The target was a cytokinin riboside 5'-monophosphate phosphoribohydrolase from Betaproteobacteria, possibly represented by a single domain. Its binding site comprised an exposed β-strand and the neighbouring loops and helices. All structures and binding outcomes were predicted, and none came from measurement.

Target sequence: MNKNIAVFCGSRFGNVPEWKDWAYDLGQGIAQRGWGLVFGGGSRGLMGQVSDGVFQNQGRVTGVIPENLLSEKPNKELLSELHFVKTMGERKQLMGQLSDAFVIIPGGVGTFDELFDVWATAQIGSHQKSIILANWSGYYDPLIQFLQHSLDNGFIMDSHFEKIQIVTNVEDIFSKLQTS

Starting sequence of the 93-residue minibinder: MSEFEFEYSDGGLEVKISGNRLTVELEGDMVKEFEEFIERLKRENPELYEELKRPAELFLSVLKANPDKIRKAEIDPVDREKGYVVIRLERRR

Predicted starting complex, target first:
């Protein structure tokens, strides 16, 4: 009932205009369901849109923040709960521990790092939490093709590939989260 | 009954410490007052100050970044070996 959802995404908007609105809708939907957002503390780009969607709908936002980054963002919107850690590695670990499910929307290298971290830890049995890859506007098509290529070459097993649930719109993100 | 290891009041700032946890209540922008609390803790209970200086400084950074936005905070050093600190905040309207 009270779920905490981690959202991994870019600190930029990307090149598809609809993505900022869909990111906001994702945050809104999290708040409207009484769920909380777990994120890394950024206020820019798609991440800022997700957090705004939660904030504007009186939702709960938990930030996991490396303490060295706090001094670089003095005017951040007030979060409900702040978890301070010392390293980026500890940040990833704690975000995983605090979250009941993971949603990946468009982003860059930091987003890919977070996706592969939660997927790798699921693969070795450290958790059974939902991993949802939101392939908005085909953004992740090249990645999915490469992952299929890796499966075809025997580096990824079917059972591991199936741990990532691929969807294409905001509504289907919530359909997957509600069955978990 | 649990007793506070340290208590501090300065106008609109109240700080209480029990079990390594700080409970802070604020009426407005209390950055200067919280800095004075840290110095008072250092003078009056240096052992407790050494345990709590980092959590207190982290909260001070949060206060400086959010002037006049915080009504209440709980600062909890939940894992001192790893240095994890949790700060739970209640907004001013």
């Amino acid at each position: 009932m009270n779920k905490n959802i981690a959202v991994f995404c870019g600190s930029r908007f990307g090149n598809v205009p609809e993505w900022k609105d869909w990111a906001y809708d994702l945050g809104q939907g999290i708040a409207q369901r009484g769920w909380g957002l777990v994120f890394g503390g950024g206020s820019r780009g798609l991440m800022g849109q997700v957090s705004d969607g939660v904030f504007q709908n009186q939702g709960r936002v938990t930030g996991v923040i490396p303490e060295n980054l706090l001094s670089e963002k003095p005017n951040k919107e007030l979060l409900s709960e702040l978890h301070f850690v010392k390293t980026m590695g500890e940040r990833k670990q704690l975000m995983g521990q605090l979250s009941d499910a993971f949603v990946i929307i468009p982003g860059g290298v930091g987003t890919f790092d977070e996706l592969f971290d939660v997927w790798a830890t699921a693969q070795i049995g450290s958790h059974q939490k939902s991993i949802i890859l939101a392939n908005w506007s085909g953004y992740y098509d090249p990645l999915i093709q490469f992952l299929q290529h890796s499966l075809d070459n025997g580096f990824i097993m079917d059972s591991h590939f199936e741990k990532i649930q691929i969807v294409t719109n905001v509504e289907d993100i919530f359909s997957k989260l509600q069955t978990s | 009954m649990s007793e506070f290891e340290f208590e501090y009041s300065d106008g609109g700032l109240e700080v209480k410490i029990s079990g390594n946890r700080l409970t802070v209540e604020l009426e407005g922008d209390m950055v200067k007052e919280f800095e004075e609390f840290i110095e008072r803790l250092k003078r009056e209970n240096p052992e407790l100050y050494e345990e709590l200086k980092r959590p207190a400084e982290l909260f001070l950074s949060v206060l400086k970044a959010n002037p006049d936005k915080i009504r209440k905070a709980e600062i909890d050093p939940v894992d001192r070996e790893k240095g994890y600190v949790v700060i739970r905040l209640e907004r001013r309207r």

In the starting model, the binder's fifth strand paired with the target strand around Leu82 and Phe84, while its second helix lay against target Glu67, Leu70, Pro74 and Phe84. Each trial edited the parent, meaning the best binder up to that point.

## Trial 1: positions 54 and 58

Arginine 54 to lysine was combined with leucine 58 to isoleucine in the second helix. Arg54 had formed a salt bridge with target Glu67, and Leu58 had rested on target Glu67 and Phe84. With these edits, the binder was expected to bind far less tightly, and the parent was kept. No reliable complex emerged. Lysine's shorter reach or isoleucine's β-branch may have spoiled the fit, but their effects could not be separated.

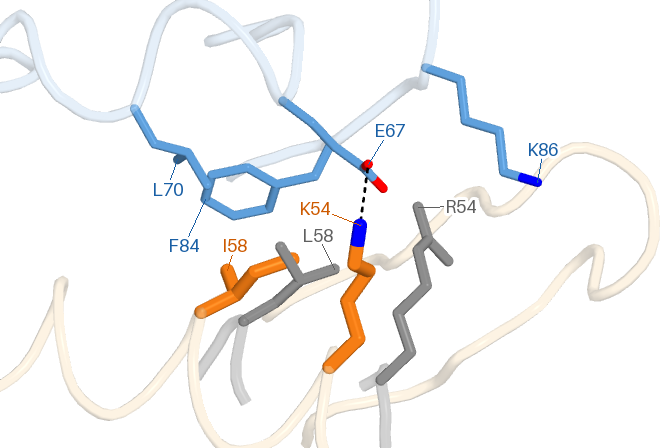
Arginine 54 to lysine and leucine 58 to isoleucine (old side chains gray, new orange), with target Glu67, Leu70, Phe84 and Lys86 in blue. These views use one predicted model apiece and draw its polar contacts as dashes; the discussion ignores those that don't recur across predictions.

## Trial 2: position 70

Isoleucine 70 to glutamate altered a loop residue that lay against target Leu78. In the prediction, this looked like a large step backward, and it was dropped. The binder could not be placed with confidence, plausibly because a carboxylate is a poor partner for leucine.

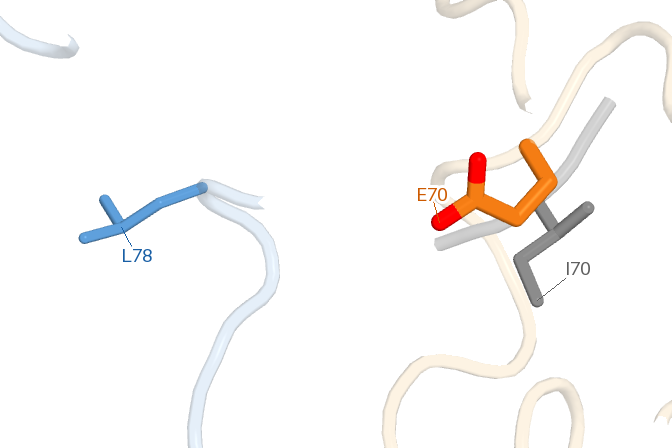
Isoleucine 70 to glutamate, with target Leu78.

## Trial 3: position 70

Isoleucine 70 to aspartate put a shorter acid at the same contact with target Leu78. The variant was predicted to bind more loosely than the parent, which was retained. Asp70 found no consistent partner, and binder Val62 lost contact with target Leu82. Both acids thus suggested that this position needed a nonpolar side chain.

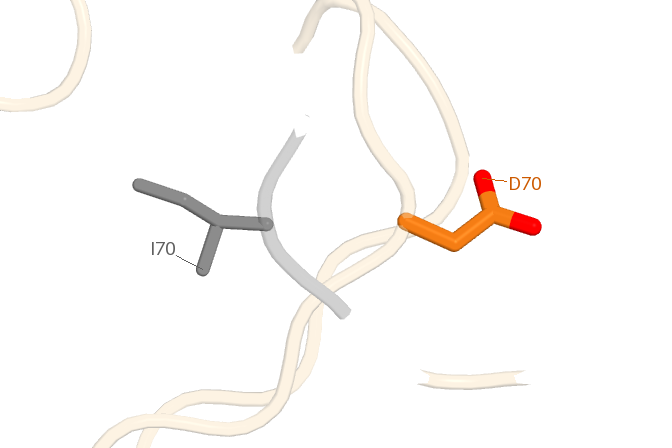
Isoleucine 70 to aspartate, with the old binder laid onto the new pose and no target residue near enough to draw.

## Trial 4: position 82

Lysine 82 to tyrosine changed a loop residue that only grazed target Lys86, Glu90 and Gln93. The computed effect on binding was strongly unfavorable, and the edit was discarded. No dependable pose was found, a result that lysine's slight contacts did not explain.

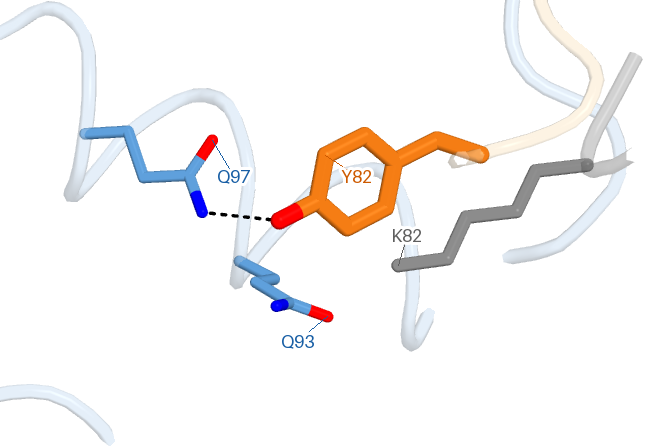
Lysine 82 to tyrosine, with target Gln93 and Gln97.

## Trial 5: position 82

Lysine 82 to asparagine placed a small, neutral amide at the same fringe, near target Lys86, Glu90 and Gln93. For this variant, binding was expected to be much weaker than the parent's, so lysine stayed. The pose was again uncertain. Since a small residue fared like a large one, the loss of positive charge seemed a likelier cause than bulk.

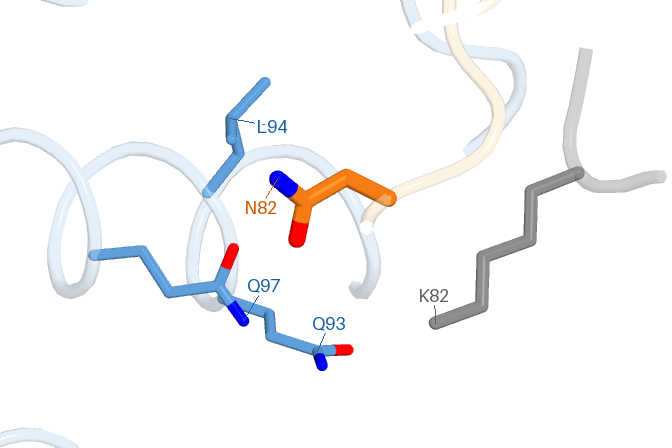
Lysine 82 to asparagine, with the variant laid onto the earlier design's pose beside target Gln93, Leu94 and Gln97.

## Trial 6: position 86

Valine 86 to alanine shortened a strand residue that touched target Glu81 and His83. With this edit, the binder was expected to bind more tightly, and it became the parent. Ala86 still met His83 but no longer packed against Glu81. Valine's contact with that acid was apparently dispensable, although the contacts did not account for the gain.

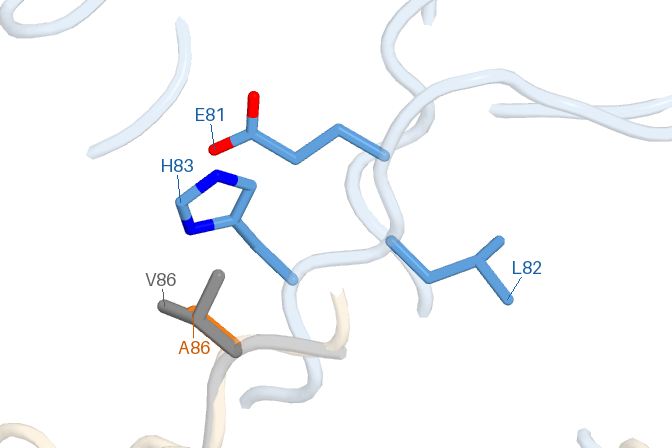
Valine 86 to alanine, with target Glu81, Leu82 and His83.

## Trial 7: position 82

Lysine 82 to phenylalanine replaced a side chain that now brushed only target Lys86 and Glu90. The modelled variant looked like a major setback and was set aside. It yielded no trustworthy complex. Like the earlier replacements, phenylalanine removed a charge that may have attracted Glu90 from a distance.

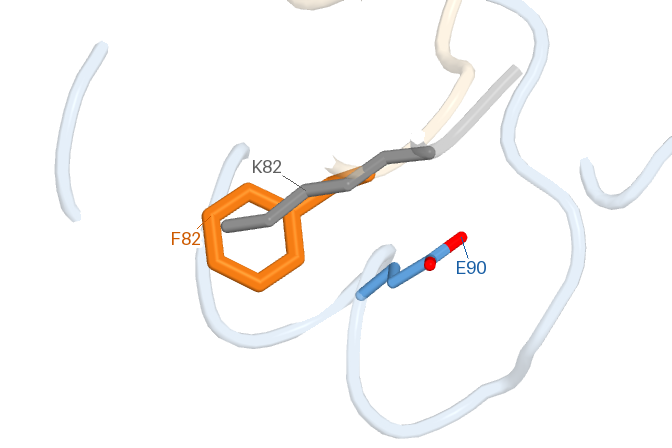
Lysine 82 to phenylalanine, with target Glu90.

## Trial 8: position 88

Arginine 88 to valine edited a strand residue that lay against target Glu81 and formed a salt bridge with it. Predicted binding was far looser than the parent's, and arginine was kept. Val88 still touched Glu81 but could not pair with its charge. Binder Leu89 gained contact with target Leu82, while binder Ala86 lost target His83. The missing salt bridge was the most likely cause.

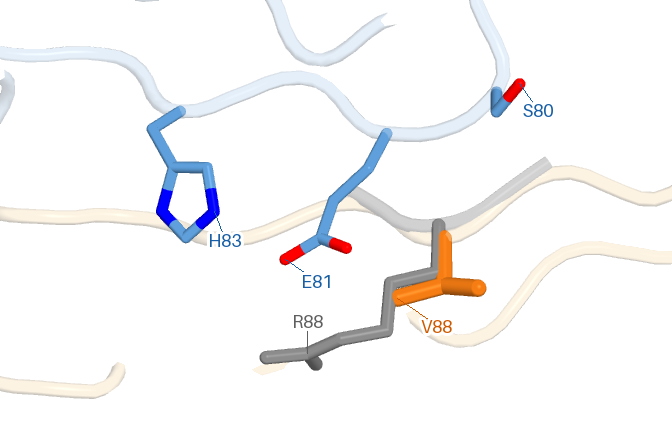
Arginine 88 to valine, with target Ser80, Glu81 and His83.

## Trial 9: position 82

Lysine 82 to glutamine substituted a long, neutral side chain for one that skimmed target Lys86 and Glu90. The predicted effect was unfavorable, and the parent stood. Gln82 made the same faint contacts, and binder Arg54 no longer sat close to the like charge of target Lys86. Even so, a polar chain of similar shape did not stand in for lysine, again pointing tentatively to charge.

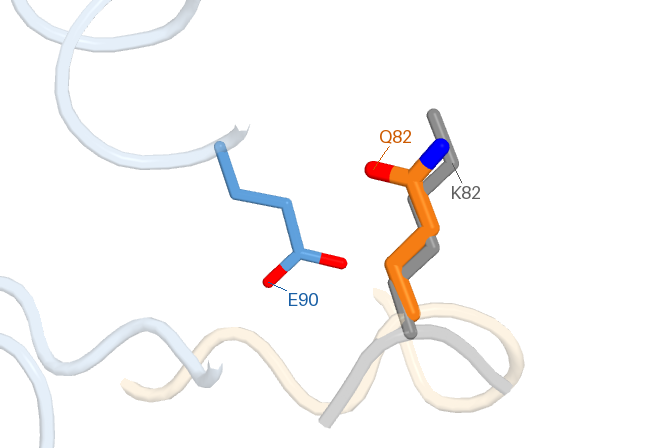
Lysine 82 to glutamine, with target Glu90.

## Trial 10: position 87

Isoleucine 87 to tyrosine changed the centre of the paired strand. Ile87 had made a backbone hydrogen bond with target Leu82 and had rested its side chain on target Phe84. For this variant, binding was expected to be far weaker than the parent's, and it was not pursued. No confident placement was obtained, perhaps because the larger ring fitted poorly in the space isoleucine had filled.

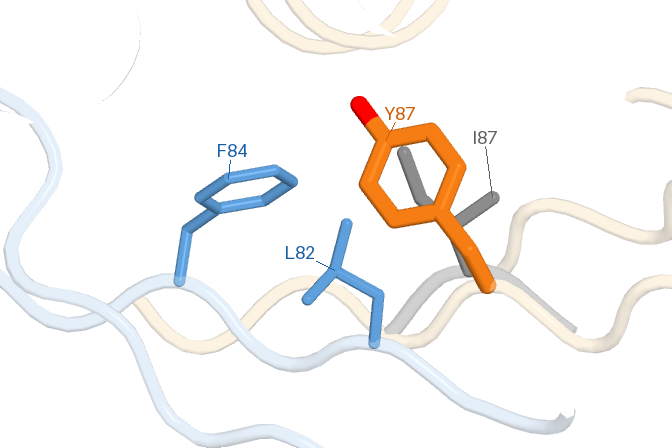
Isoleucine 87 to tyrosine, with target Leu82 and Phe84.

## Trial 11: position 61

Serine 61 to glycine removed a small helix side chain that touched target Leu70. With this edit, the binder was expected to bind about as tightly as before, and the parent was unchanged. Gly61 made no lasting contact with the target, which suggested that serine had contributed little.

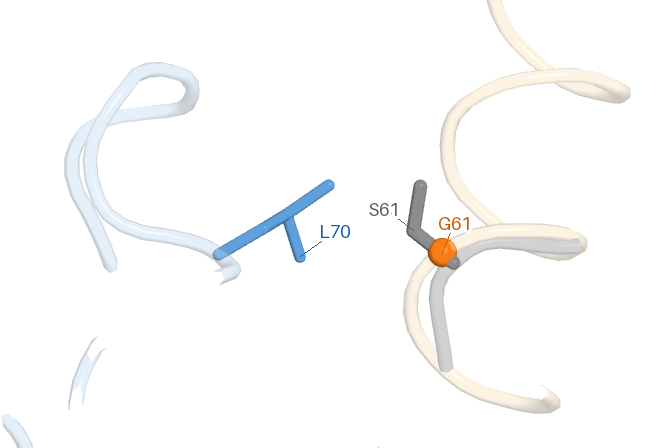
Serine 61 to glycine, with target Leu70.

## Trial 12: position 61

Serine 61 to tryptophan put a large aromatic ring at the same contact with target Leu70. In the prediction, this looked like an improvement, and it was carried forward. Trp61 lay against target Leu70, Pro74 and Phe84 and hydrogen-bonded to the Leu70 backbone. The indole probably suited this patch because it both covered nonpolar surface and supplied a hydrogen-bond donor.

Elsewhere, binder Tyr84 gained a hydrogen bond to target His83, and binder Leu89 reached target Leu82. Binder Val62 and Ala86 lost their packing against target Phe84 and His83, respectively.

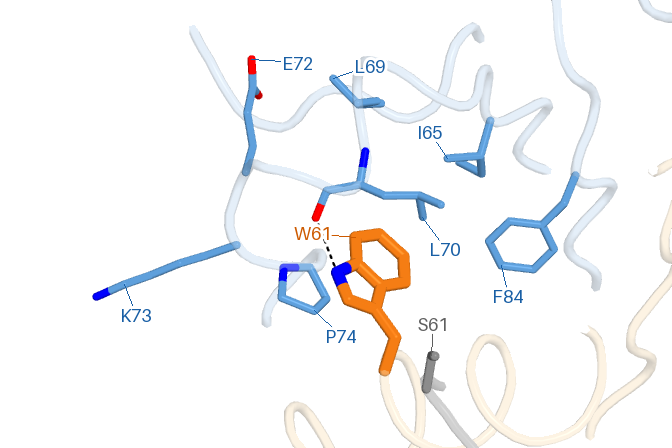
Serine 61 to tryptophan, with target Ile65, Leu69, Leu70, Glu72, Lys73, Pro74 and Phe84.

## Trial 13: positions 86 and 89

Alanine 86 to isoleucine was combined with leucine 89 to proline in the paired strand. Ala86 had only grazed target Leu82 and His83. Leu89 had packed against target Leu78 and Leu82 and made a backbone hydrogen bond with target Ser80. The variant was predicted to bind more tightly than the parent and replaced it.

Ile86 settled against His83. Pro89 kept both leucine contacts but lost the hydrogen bond, consistent with proline's lack of a backbone NH. Binder Lys69 gained a hydrogen bond to the target Lys76 backbone, binder Arg91 regained a salt bridge with target Glu77, and binder Val62 traded target Leu82 for Phe84. Fuller packing at 86 or a stiffer backbone at 89 may have helped, but neither edit was tested alone.

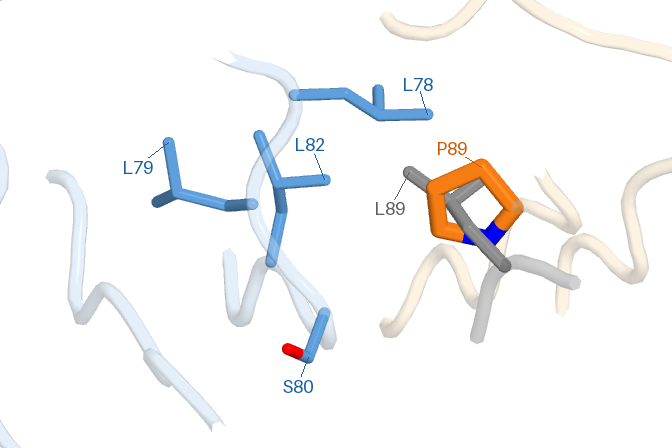
Leucine 89 to proline, with target Leu78, Leu79, Ser80 and Leu82.

## Trial 14: positions 61 and 70

Tryptophan 61 to phenylalanine was paired with isoleucine 70 to glutamate. Trp61 had covered target Ile65, Leu70, Pro74 and Phe84 and bonded to the Leu70 backbone, while Ile70 had touched target Leu78. The computed effect was strongly unfavorable, and both edits were dropped. No reliable pose remained. Phenylalanine lacks the indole's donor, but Glu70 alone had produced a similar result, so the cost of Phe61 was unknown.

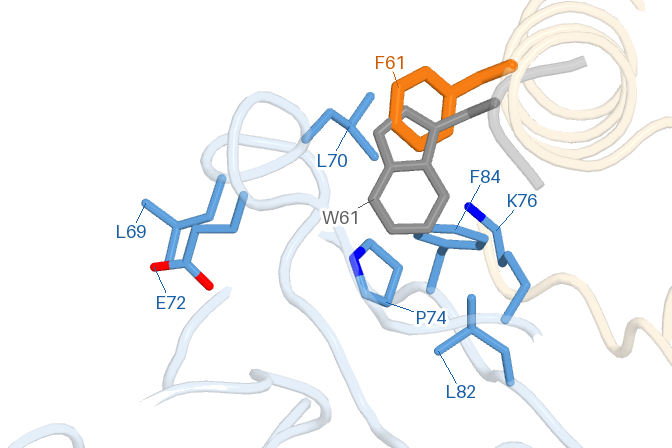
Tryptophan 61 to phenylalanine, with target Leu69, Leu70, Glu72, Pro74, Lys76, Leu82 and Phe84.

## Trial 15: position 65

Alanine 65 to glycine removed a helix methyl group that rested on target Pro74. For this variant, binding was expected to be on par with the parent's, and alanine stayed. Gly65 only skimmed target Pro74 and Asn75, while binder Trp61 gained a hydrogen bond to the target Glu72 backbone. Either the methyl mattered little or the new bond offset its loss.

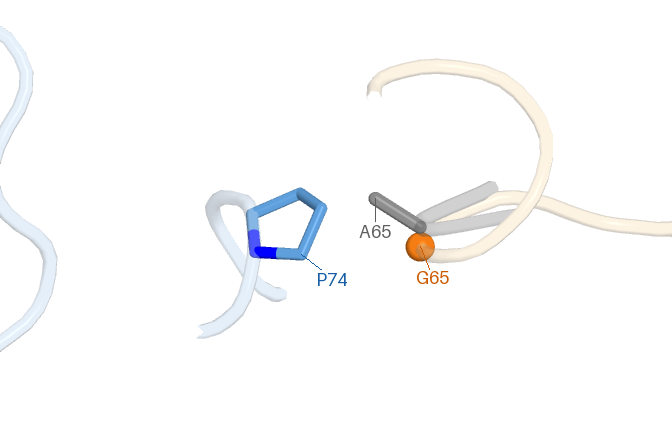
Alanine 65 to glycine, with target Pro74.

## Trial 16: positions 85 and 87

Valine 85 to histidine accompanied isoleucine 87 to tyrosine. Val85 and Ile87 had made backbone hydrogen bonds with target Phe84 and Leu82, respectively, and Ile87 had packed against both. With these edits, the binder was expected to bind much less tightly, and the parent was kept.

Both backbone bonds survived, but Tyr87 no longer packed against Leu82. Binder Tyr84 lost its hold on target His83, and binder Arg54 shifted its packing from target Lys86 to Glu67. Given its earlier result alone, Tyr87 was the likelier cause, and the role of His85 remained open.

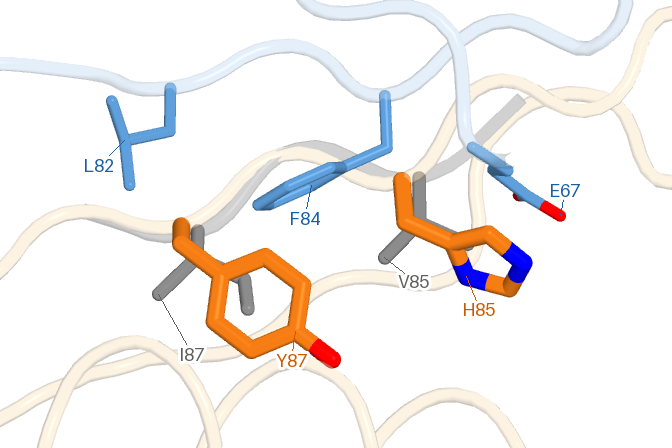
Valine 85 to histidine and isoleucine 87 to tyrosine, with target Glu67, Leu82 and Phe84.

## Trial 17: positions 82 and 86

Lysine 82 to tryptophan was combined with isoleucine 86 to tyrosine. Lys82 had brushed target Lys86 and Glu90, and Ile86 had lain against target His83. The modelled pair looked like a large step backward and was discarded. Trp82 stayed at the fringe, whereas Tyr86 touched target Glu81 and His83 and hydrogen-bonded to Glu81. These added contacts did not explain the decline. Losing Lys82 may have sufficed, so Tyr86 could not be judged separately.

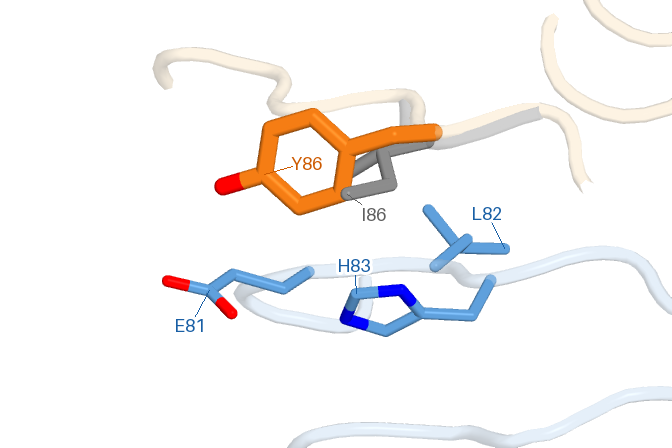
Isoleucine 86 to tyrosine, with target Glu81, Leu82 and His83.

## Trial 18: positions 58 and 61

Leucine 58 to phenylalanine was paired with tryptophan 61 to tyrosine. Both old residues had touched target Leu70 and Phe84, and Trp61 had also reached target Ile65, Pro74 and the Leu70 backbone. Predicted binding was far looser than the parent's, and neither edit was kept.

Phe58 added contact with target Glu67, while Tyr61 lost Ile65 and the backbone hydrogen bond. Binder Val62 gained target Leu82, and binder Tyr84 left target His83 and Leu94 for Glu90. The lost indole contacts or crowding at 58 could each have been responsible.

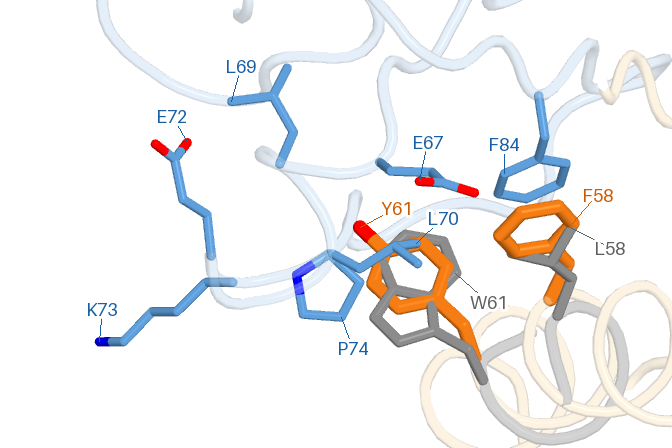
Leucine 58 to phenylalanine and tryptophan 61 to tyrosine, with target Glu67, Leu69, Leu70, Glu72, Lys73, Pro74 and Phe84.

## Resulting design and predicted preferences

The best design came from trial 13. It differed from the start by serine 61 to tryptophan, valine 86 to isoleucine (by way of alanine) and leucine 89 to proline. It was predicted to bind far better than the starting design, with a confidently modelled interface.

Final sequence: MSEFEFEYSDGGLEVKISGNRLTVELEGDMVKEFEEFIERLKRENPELYEELKRPAELFLWVLKANPDKIRKAEIDPVDREKGYVIIRPERRR

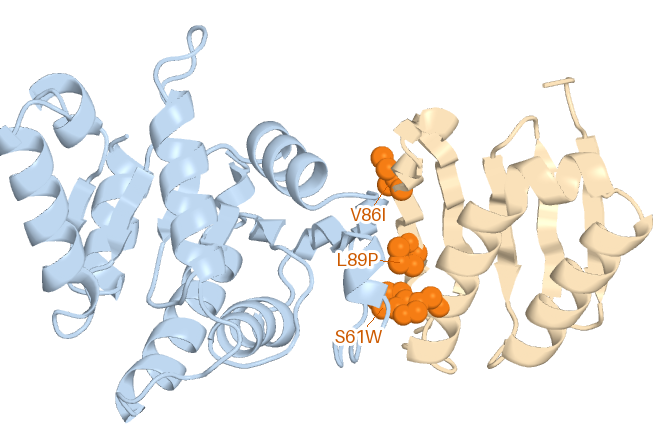
The final complex, with the target pale blue, the binder pale orange and the side chains that differ from the start shown as orange spheres.

The predictions favored a binder that paired its backbone with target Leu82 and Phe84, through positions 87 and 85, and covered the adjoining nonpolar surface. Tryptophan at 61 suited the patch formed by target Ile65, Leu70, Pro74 and Phe84, with Leu58 and Val62 alongside. Isoleucine was preferred at 87, against target Leu82 and Phe84, and at 70, against target Leu78. Ile86 and Pro89 were favored as a pair, and binder Tyr84 added a hydrogen bond to target His83.

Around this core, the models favored positive side chains near the target's acids. Binder Arg88, paired with target Glu81, had the most direct support, while binder Arg54 and Arg91 met target Glu67 and Glu77. Binder Lys82 outperformed every replacement despite its slight contact with the target.

The changes to avoid, according to the predictions, were an acid at 70, tyrosine at 87, and loss of the positive charge at 82 or 88. Replacements of Arg54, Leu58 or Trp61 also fared poorly, though only in combined edits, so those residues were best left in place.